# Substitutions in a nanobody against a bacterial toxin-antitoxin protein

Target sequence: MKPISYTRAAIKALQRMPANTSARIVGKIEAYAADPASQANNVKALKGRDGIRLRVGDWRVIMEDGVVLAVLEIGPRGGVYE

Starting nanobody (VHH, 121 residues): EVQLVESGGGLVQPGRSLTLSCAASGFTFSSYDMTWYRQAPGKQRELVAFISGGTTYYADSVKGRFTISRDNAKNSIYLQMNSLRPEDTALYYCAADKISPTITIGKADYWGQGTQVTVSS

Here is the predicted structure of the unmutated complex.
Amino acid sequence: MKPISYTRAAIKALQRMPANTSARIVGKIEAYAADPASQANNVKALKGRDGIRLRVGDWRVIMEDGVVLAVLEIGPRGGVYE
Amino acid sequence: EVQLVESGGGLVQPGRSLTLSCAASGFTFSSYDMTWYRQAPGKQRELVAFISGGTTYYADSVKGRFTISRDNAKNSIYLQMNSLRPEDTALYYCAADKISPTITIGKADYWGQGTQVTVSS
């Protein structure tokens, strides 16, 4: 599983969530880091920029998948760039 | 030479508490984020808690039970572990990573050797 980096903003977003919600999101991020194909139905390429958007229920995770999986933003549907 | 030395592990009964310590040397302590990880036999290493510039983060499995703290004057971090459960049984490591705009889980500049925590009846 490749290393995962989180921006400080993404960490703060996770801290604000109920524990079960943040655990689900972290679990999906880790599943993607271990096997991107496992999350294929939940991932879209971002329009007009590098990176991907991972869907977890009503939440969206903006990431860049490089040598390190970089988690850039986590926010509710409609609150992060799509 | 850089050293991270964990201490405070042991065998405890479920519901009890332990305090882990990690003493750092060989680098400018205030320039590094500090993290506790743990690894149980046959499992992947996982984040427990980190502390960076007054900001703390906890894995969901330990929220409300564990507290990370930092004492820059003593070049040390601590992990207060309350309400311990058998699933907290693991080798606990501290790790140091140069402060940056991001926090990388699963990678660090320096790692300790670990201290064993065993929670059993």

The target is the cytotoxic translational repressor of a bacterial toxin-antitoxin stability system, or possibly one domain of it. The site has a strand, Ile4 to Thr7, which pairs with the nanobody's CDR3 through backbone hydrogen bonds, and an adjoining helical surface. There, target Arg8 forms a salt bridge with CDR1 Asp33, target Ile11, Leu14 and Gln15 meet CDR2, and target Ser22 and Ala23 meet framework Asp60.

All structures and outcomes here are computed predictions, untested by experiment. Numbering runs sequentially along each chain and follows no antibody scheme. Every substitution is in the nanobody and is made on the best design so far, called the parent.

## 1. Ile103→Gln

Ile103 in CDR3 pairs its backbone with that of target Tyr6 and rests against target Arg8. In the prediction, the Gln variant underperforms the parent by a wide margin, and no reliable pose emerges. Gln could make the same backbone bond, so the loss probably reflects Ile's shape or hydrophobicity.

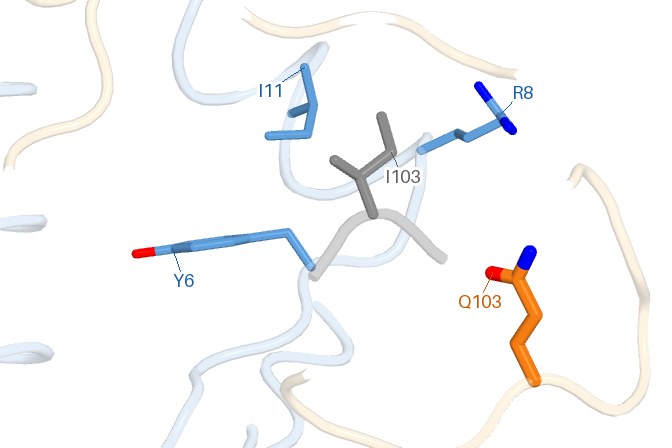
Ile103→Gln laid onto the parent's pose, with the old side chain gray, the new one orange, and target Tyr6, Arg8 and Ile11 blue. Each close-up shows one of several predicted models, with close polar atoms joined by dashes; the text follows the consensus of the predictions, so the two can differ.

## 2. Tyr57→Lys

Tyr57 in CDR2 lies against target Leu14 and Gln15. Once it becomes Lys, the nanobody is expected to grip far more loosely than the parent, and it cannot be placed with confidence. A flexible, charged chain is likely a poor replacement for a ring covering a partly hydrophobic helix face.

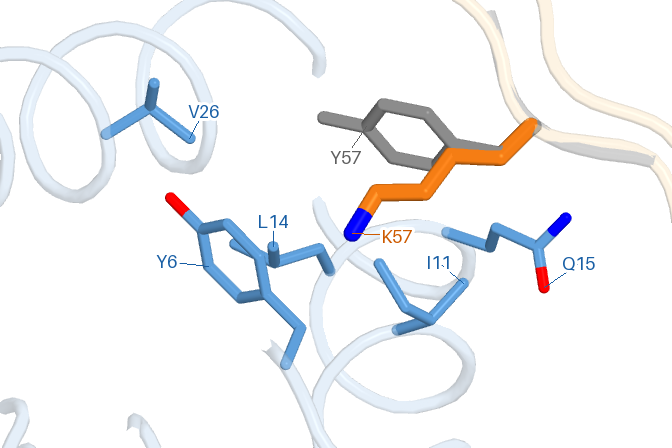
Tyr57→Lys laid onto the parent's pose, with target Tyr6, Ile11, Leu14, Gln15 and Val26.

## 3. Ser100→Trp

Ser100 in CDR3 hydrogen-bonds through its backbone to target Arg8. With Trp here, predicted binding goes down sharply and the pose is uncertain. The bulky indole may be incompatible with the loop shape that presents this backbone to the target.

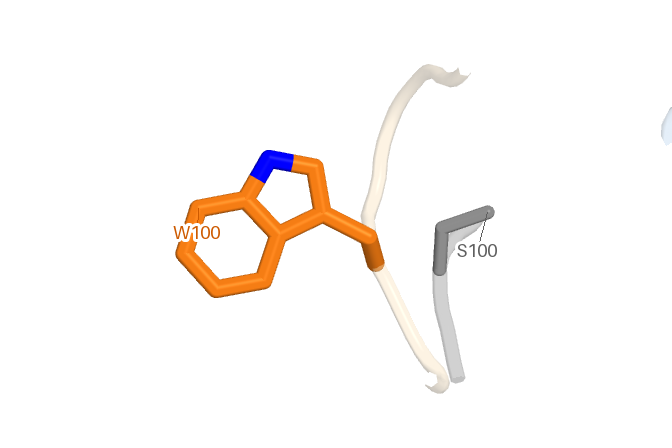
Ser100→Trp laid onto the parent's pose.

## 4. Ser52→Gly/Ser100→Thr/Pro101→Asp

Ser52 in CDR2 and the backbone of Ser100 both hydrogen-bond to target Arg8, while Pro101 in CDR3 only grazes target Thr7 and Arg8. This variant's predicted affinity increases, and it becomes the parent.

Gly52 and Thr100 bond to Arg8 through their backbones, and Asp101 adds a backbone-to-backbone bond with it. Replacing proline frees an amide NH and relaxes the loop, which could explain the gain, but the three substitutions are not separated here.

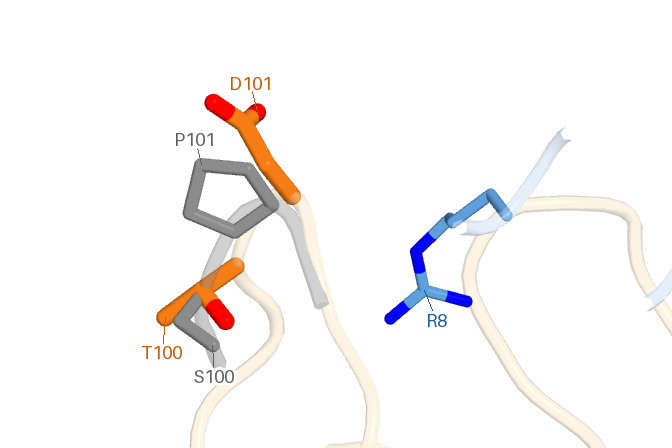
Pro101→Asp and Ser100→Thr with target Arg8.

## 5. Ile99→Tyr/Ile103→Glu

Ile99 in CDR3 makes marginal contact with target Arg8, and Ile103 still meets target Tyr6 and Arg8. Modelled binding is greatly diminished by the pair, leaving no dependable pose. Another polar residue at 103 fits the result with Gln, although Tyr99 may contribute.

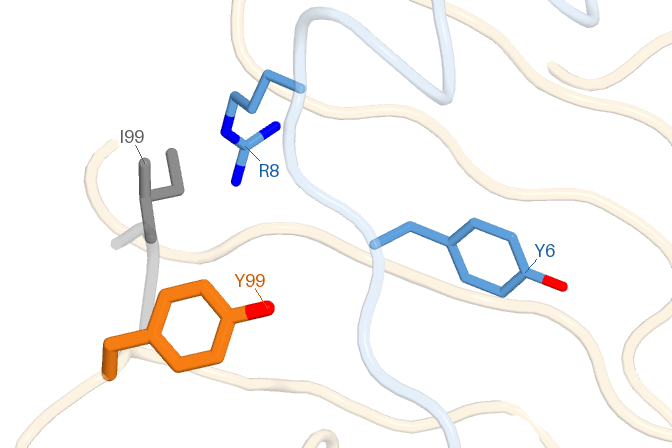
Ile99→Tyr laid onto the parent's pose, with target Tyr6 and Arg8.

## 6. Gly53→Asn/Thr100→Ile

Gly53 in CDR2 brushes target Arg8, to which the Thr100 backbone is bonded. This set is predicted to fall far short of the parent, and its placement is unreliable. Both substitutions add bulk to loops around Arg8, so either might distort them.

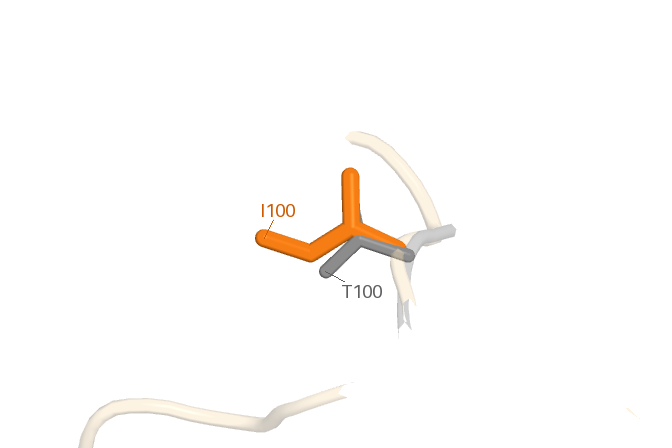
Close-up of Thr100→Ile.

## 7. Tyr57→Met/Tyr58→Glu

In this parent Tyr57 covers target Ile11, Leu14 and Gln15, while its CDR2 neighbor Tyr58 scarcely reaches Gln15. With both replaced, the computed grip is much looser and no trustworthy pose appears. Losing the ring at 57 is a plausible cause, as with Lys, but the effect of Glu58 cannot be separated from it.

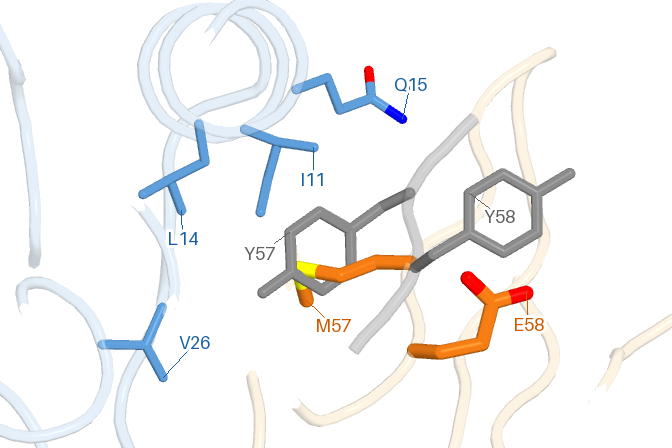
Tyr57→Met/Tyr58→Glu with target Ile11, Leu14, Gln15 and Val26.

## 8. Tyr58→Lys

Here Tyr58, with its faint contact to target Gln15, changes alone. Predicted binding goes up, and Lys58 is carried forward.

The Lys58 backbone now hydrogen-bonds to Gln15, while the backbone bond from nanobody Thr56 to Gln15 disappears. No salt bridge from the lysine is seen, so the benefit may come from a small adjustment in how CDR2 sits on the helix.

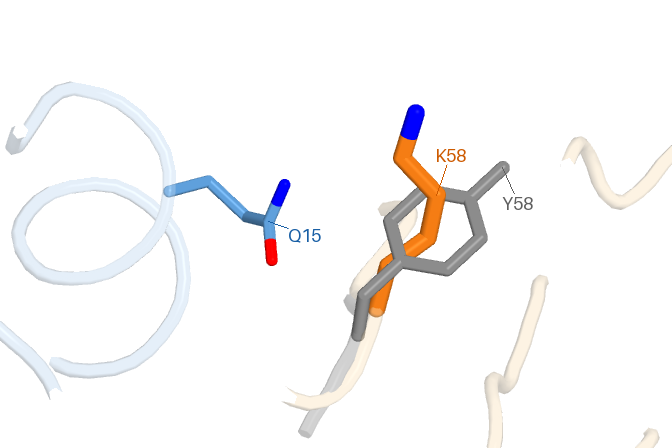
Tyr58→Lys with target Gln15.

## 9. Ile103→Leu

Ile103, paired with target Tyr6 and leaning on target Arg8, is exchanged for its isomer. The variant's predicted affinity decreases steeply.

Leu103 keeps the backbone bond to Tyr6 but loses the packing against Arg8. Hydrophobicity alone therefore seems insufficient. Ile branches at the β-carbon, which favors an extended strand and may also fit this spot better.

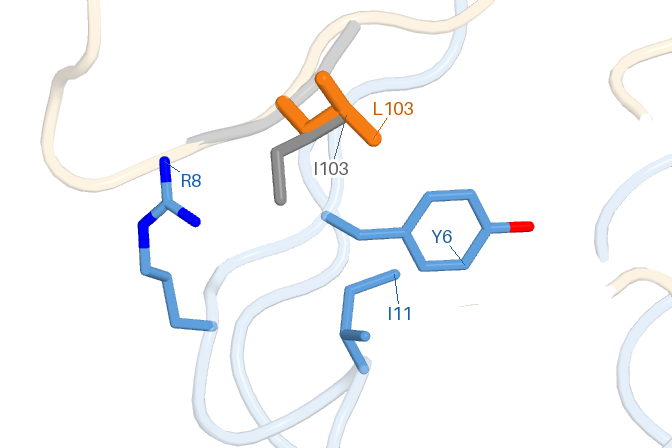
Ile103→Leu with target Tyr6, Arg8 and Ile11.

## 10. Asp101→Tyr

In the current parent, Asp101 only skims target Tyr6, Thr7 and Arg8. Computed binding is diminished by Tyr, so Asp stays.

Tyr101 rests on Thr7 and makes a backbone-to-backbone bond with Arg8. These contacts do not explain the loss, and they show that a fuller-looking interface need not rank higher.

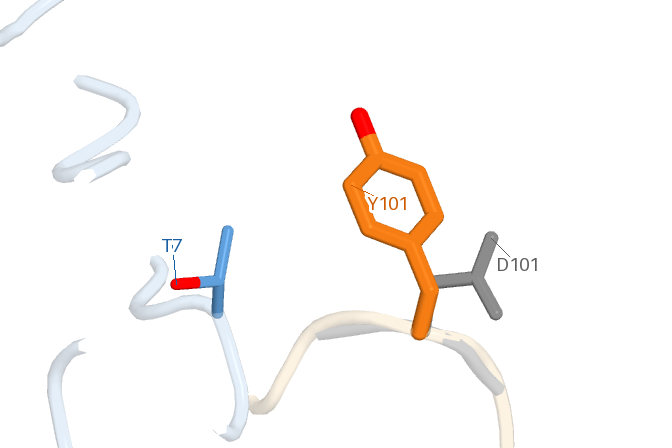
Asp101→Tyr with target Thr7.

## 11. Lys58→Thr/Ile103→Tyr

Lys58 bonds through its backbone to target Gln15, and Ile103 contacts target Tyr6 and Arg8. The pair heavily underperforms the parent in the prediction and gives no convincing pose. A position that rejects even Leu probably has trouble with a large ring, though Thr58 is not tested alone.

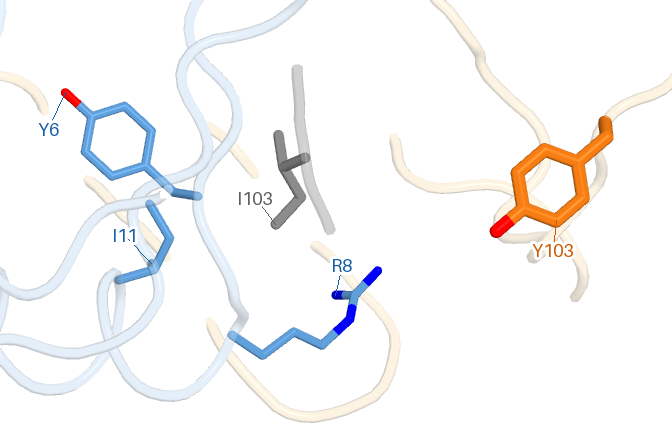
Ile103→Tyr laid onto the parent's pose, with target Tyr6, Arg8 and Ile11.

## 12. Tyr57→Phe/Asp101→Met

Tyr57 sits on target Ile11 and Gln15, while Asp101 lightly touches target Tyr6 to Arg8. Once both are changed, the nanobody is expected to hold the target far more loosely.

Phe57 keeps the same packing partners, and Met101 bonds backbone to backbone with Arg8, so the contacts offer no clear cause. The missing hydroxyl at 57, the missing charge at 101, or both could matter.

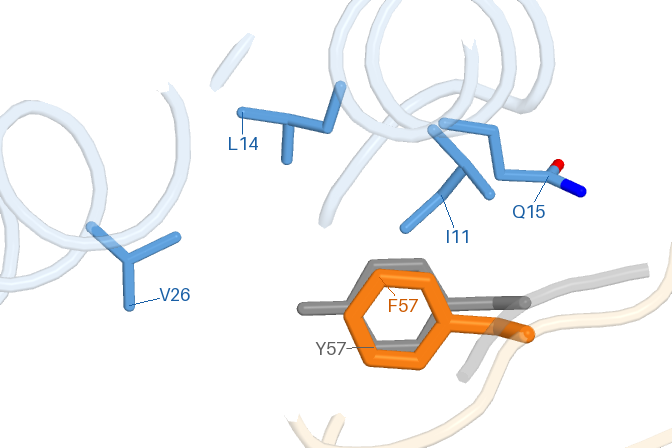
Tyr57→Phe with target Ile11, Leu14, Gln15 and Val26.

## 13. Phe50→Leu/Thr104→Val

Phe50 in CDR2 packs against target Ile11, and Thr104 in CDR3 against target Ser5. With these substitutions predicted binding goes up, and both enter the parent.

Leu50 has no persistent target contact, Val104 stays on Ser5, and nanobody Thr55 gains a hydrogen bond to target Arg8. A smaller residue at 50 may let CDR2 settle closer, and Val suits a strand, but neither can be credited alone.

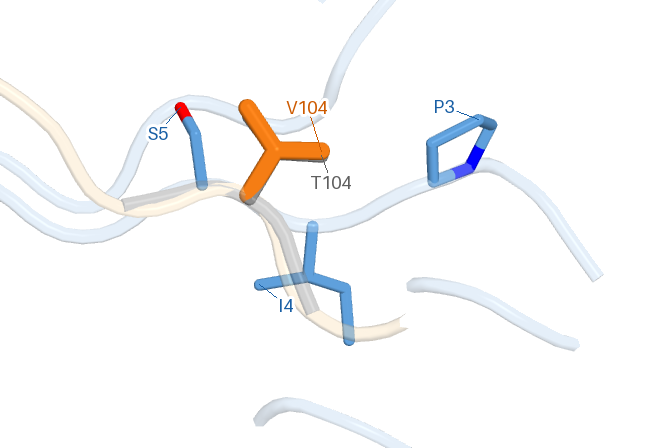
Thr104→Val with target Pro3, Ile4 and Ser5.

## 14. Gly53→Tyr

Gly53 lies just within reach of target Arg8. The Tyr variant's modelled affinity decreases greatly.

Tyr53 finds no stable partner on the target, and nanobody Gly52 and Thr55 both lose their bonds to Arg8. The turn likely needs glycine's small size or backbone freedom, which would also fit the variant containing Asn53.

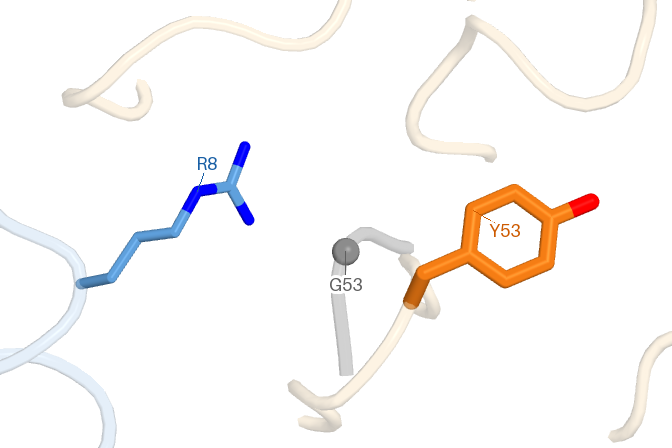
Gly53→Tyr with target Arg8.

## 15. Thr55→Asp/Tyr57→Gln/Lys58→Gln

In CDR2, Thr55 bonds to target Arg8 and touches target Ile11, Tyr57 covers Ile11 and target Gln15, and the Lys58 backbone bonds to Gln15. Predicted binding is severely diminished by this set, with no credible pose.

Asp might in principle pair with Arg8, but Asp55 and Gln57 both offer polar groups where Ile11 had packing partners. That is a possible cause, though the individual effects are unknown.

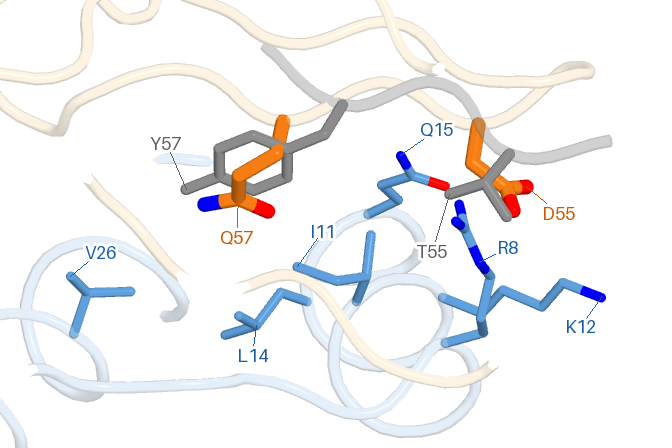
Tyr57→Gln and Thr55→Asp with target Arg8, Ile11, Lys12, Leu14, Gln15 and Val26.

## 16. Thr100→Ser

Thr100, whose backbone bonds to target Arg8, returns to the starting residue. The variant is predicted to outperform the parent and replaces it.

Ser100 makes the same bond, so that contact does not explain the gain. A small side chain may suit the loop best, consistent with the Trp and Ile variants. This also suggests that variant 4 owes its gain to the changes at 52 or 101, although the background differs.

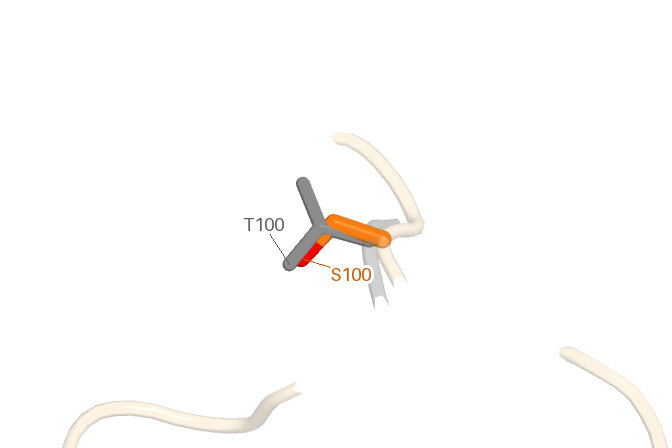
Close-up of Thr100→Ser.

## 17. Tyr57→Asp

Tyr57 now rests on target Ile11. With Asp in its place, the expected grip is far looser than the parent's.

Asp57 makes no lasting contact and the pose shifts. Nanobody Gly52 and Thr55 lose their bonds to target Arg8, and Thr55 leaves Ile11. Instead, the nanobody's Leu50 backbone bonds to target Gln15, its Val62 meets target Leu14, and its Lys63 forms a salt bridge with target Glu30. These apparently do not compensate, suggesting that the tyrosine helps hold CDR2 in position.

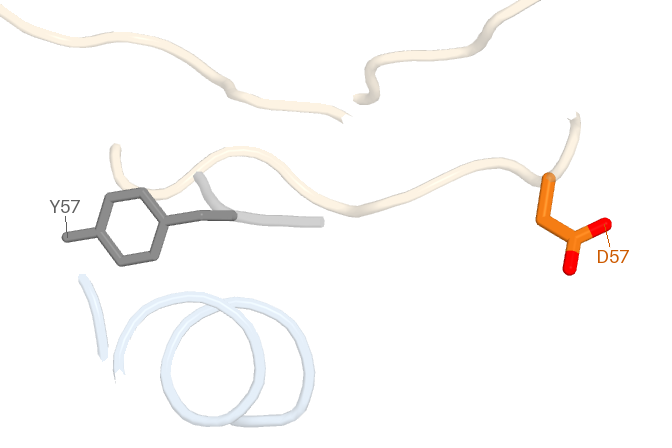
Tyr57→Asp, with the parent laid onto the variant's pose.

## The best design and what the target wants

The best design is variant 16: EVQLVESGGGLVQPGRSLTLSCAASGFTFSSYDMTWYRQAPGKQRELVALIGGGTTYKADSVKGRFTISRDNAKNSIYLQMNSLRPEDTALYYCAADKISDTIVIGKADYWGQGTQVTVSS

It carries Phe50→Leu/Ser52→Gly/Tyr58→Lys/Pro101→Asp/Thr104→Val, ranks far above the start in the predictions, and has a confidently modelled interface.

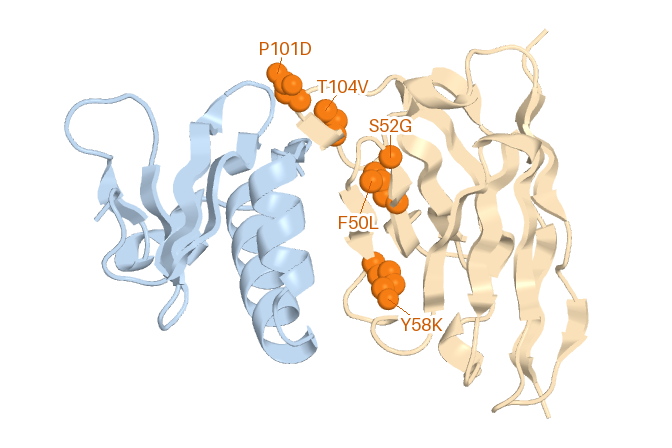
The final complex, with the target pale blue, the nanobody pale orange, and side chains that differ from the start as orange spheres.

Along the target's strand, the predictions favor an extended CDR3 with β-branched side chains. Nanobody Ile103 and Ile105 pair with the backbones of target Tyr6 and Ile4, while Thr102 and Val104 pack alongside. Ile is preferred at 103 even over Leu, although its packing on target Arg8 is not evident in the final model.

Around target Arg8, they favor compact loops that supply hydrogen bonds, from Thr55 and the backbones of Gly52, Ser100 and Asp101, beside the Asp33 salt bridge. Bulk is best avoided at 53 and 100, and Asp does better than Tyr at 101.

On the helices, they favor Tyr57 over target Ile11 and Lys58 with its backbone bonded to target Gln15. Every variant lacking Tyr57 ranks far lower, though only the charged replacements are tested alone. Framework Asp60 and Lys63 complete the interface, both bonding to target Ser22 and to nearby target backbone. Like Asp33, Thr102 and Ile105, they are never varied, so their importance is inferred from contacts only.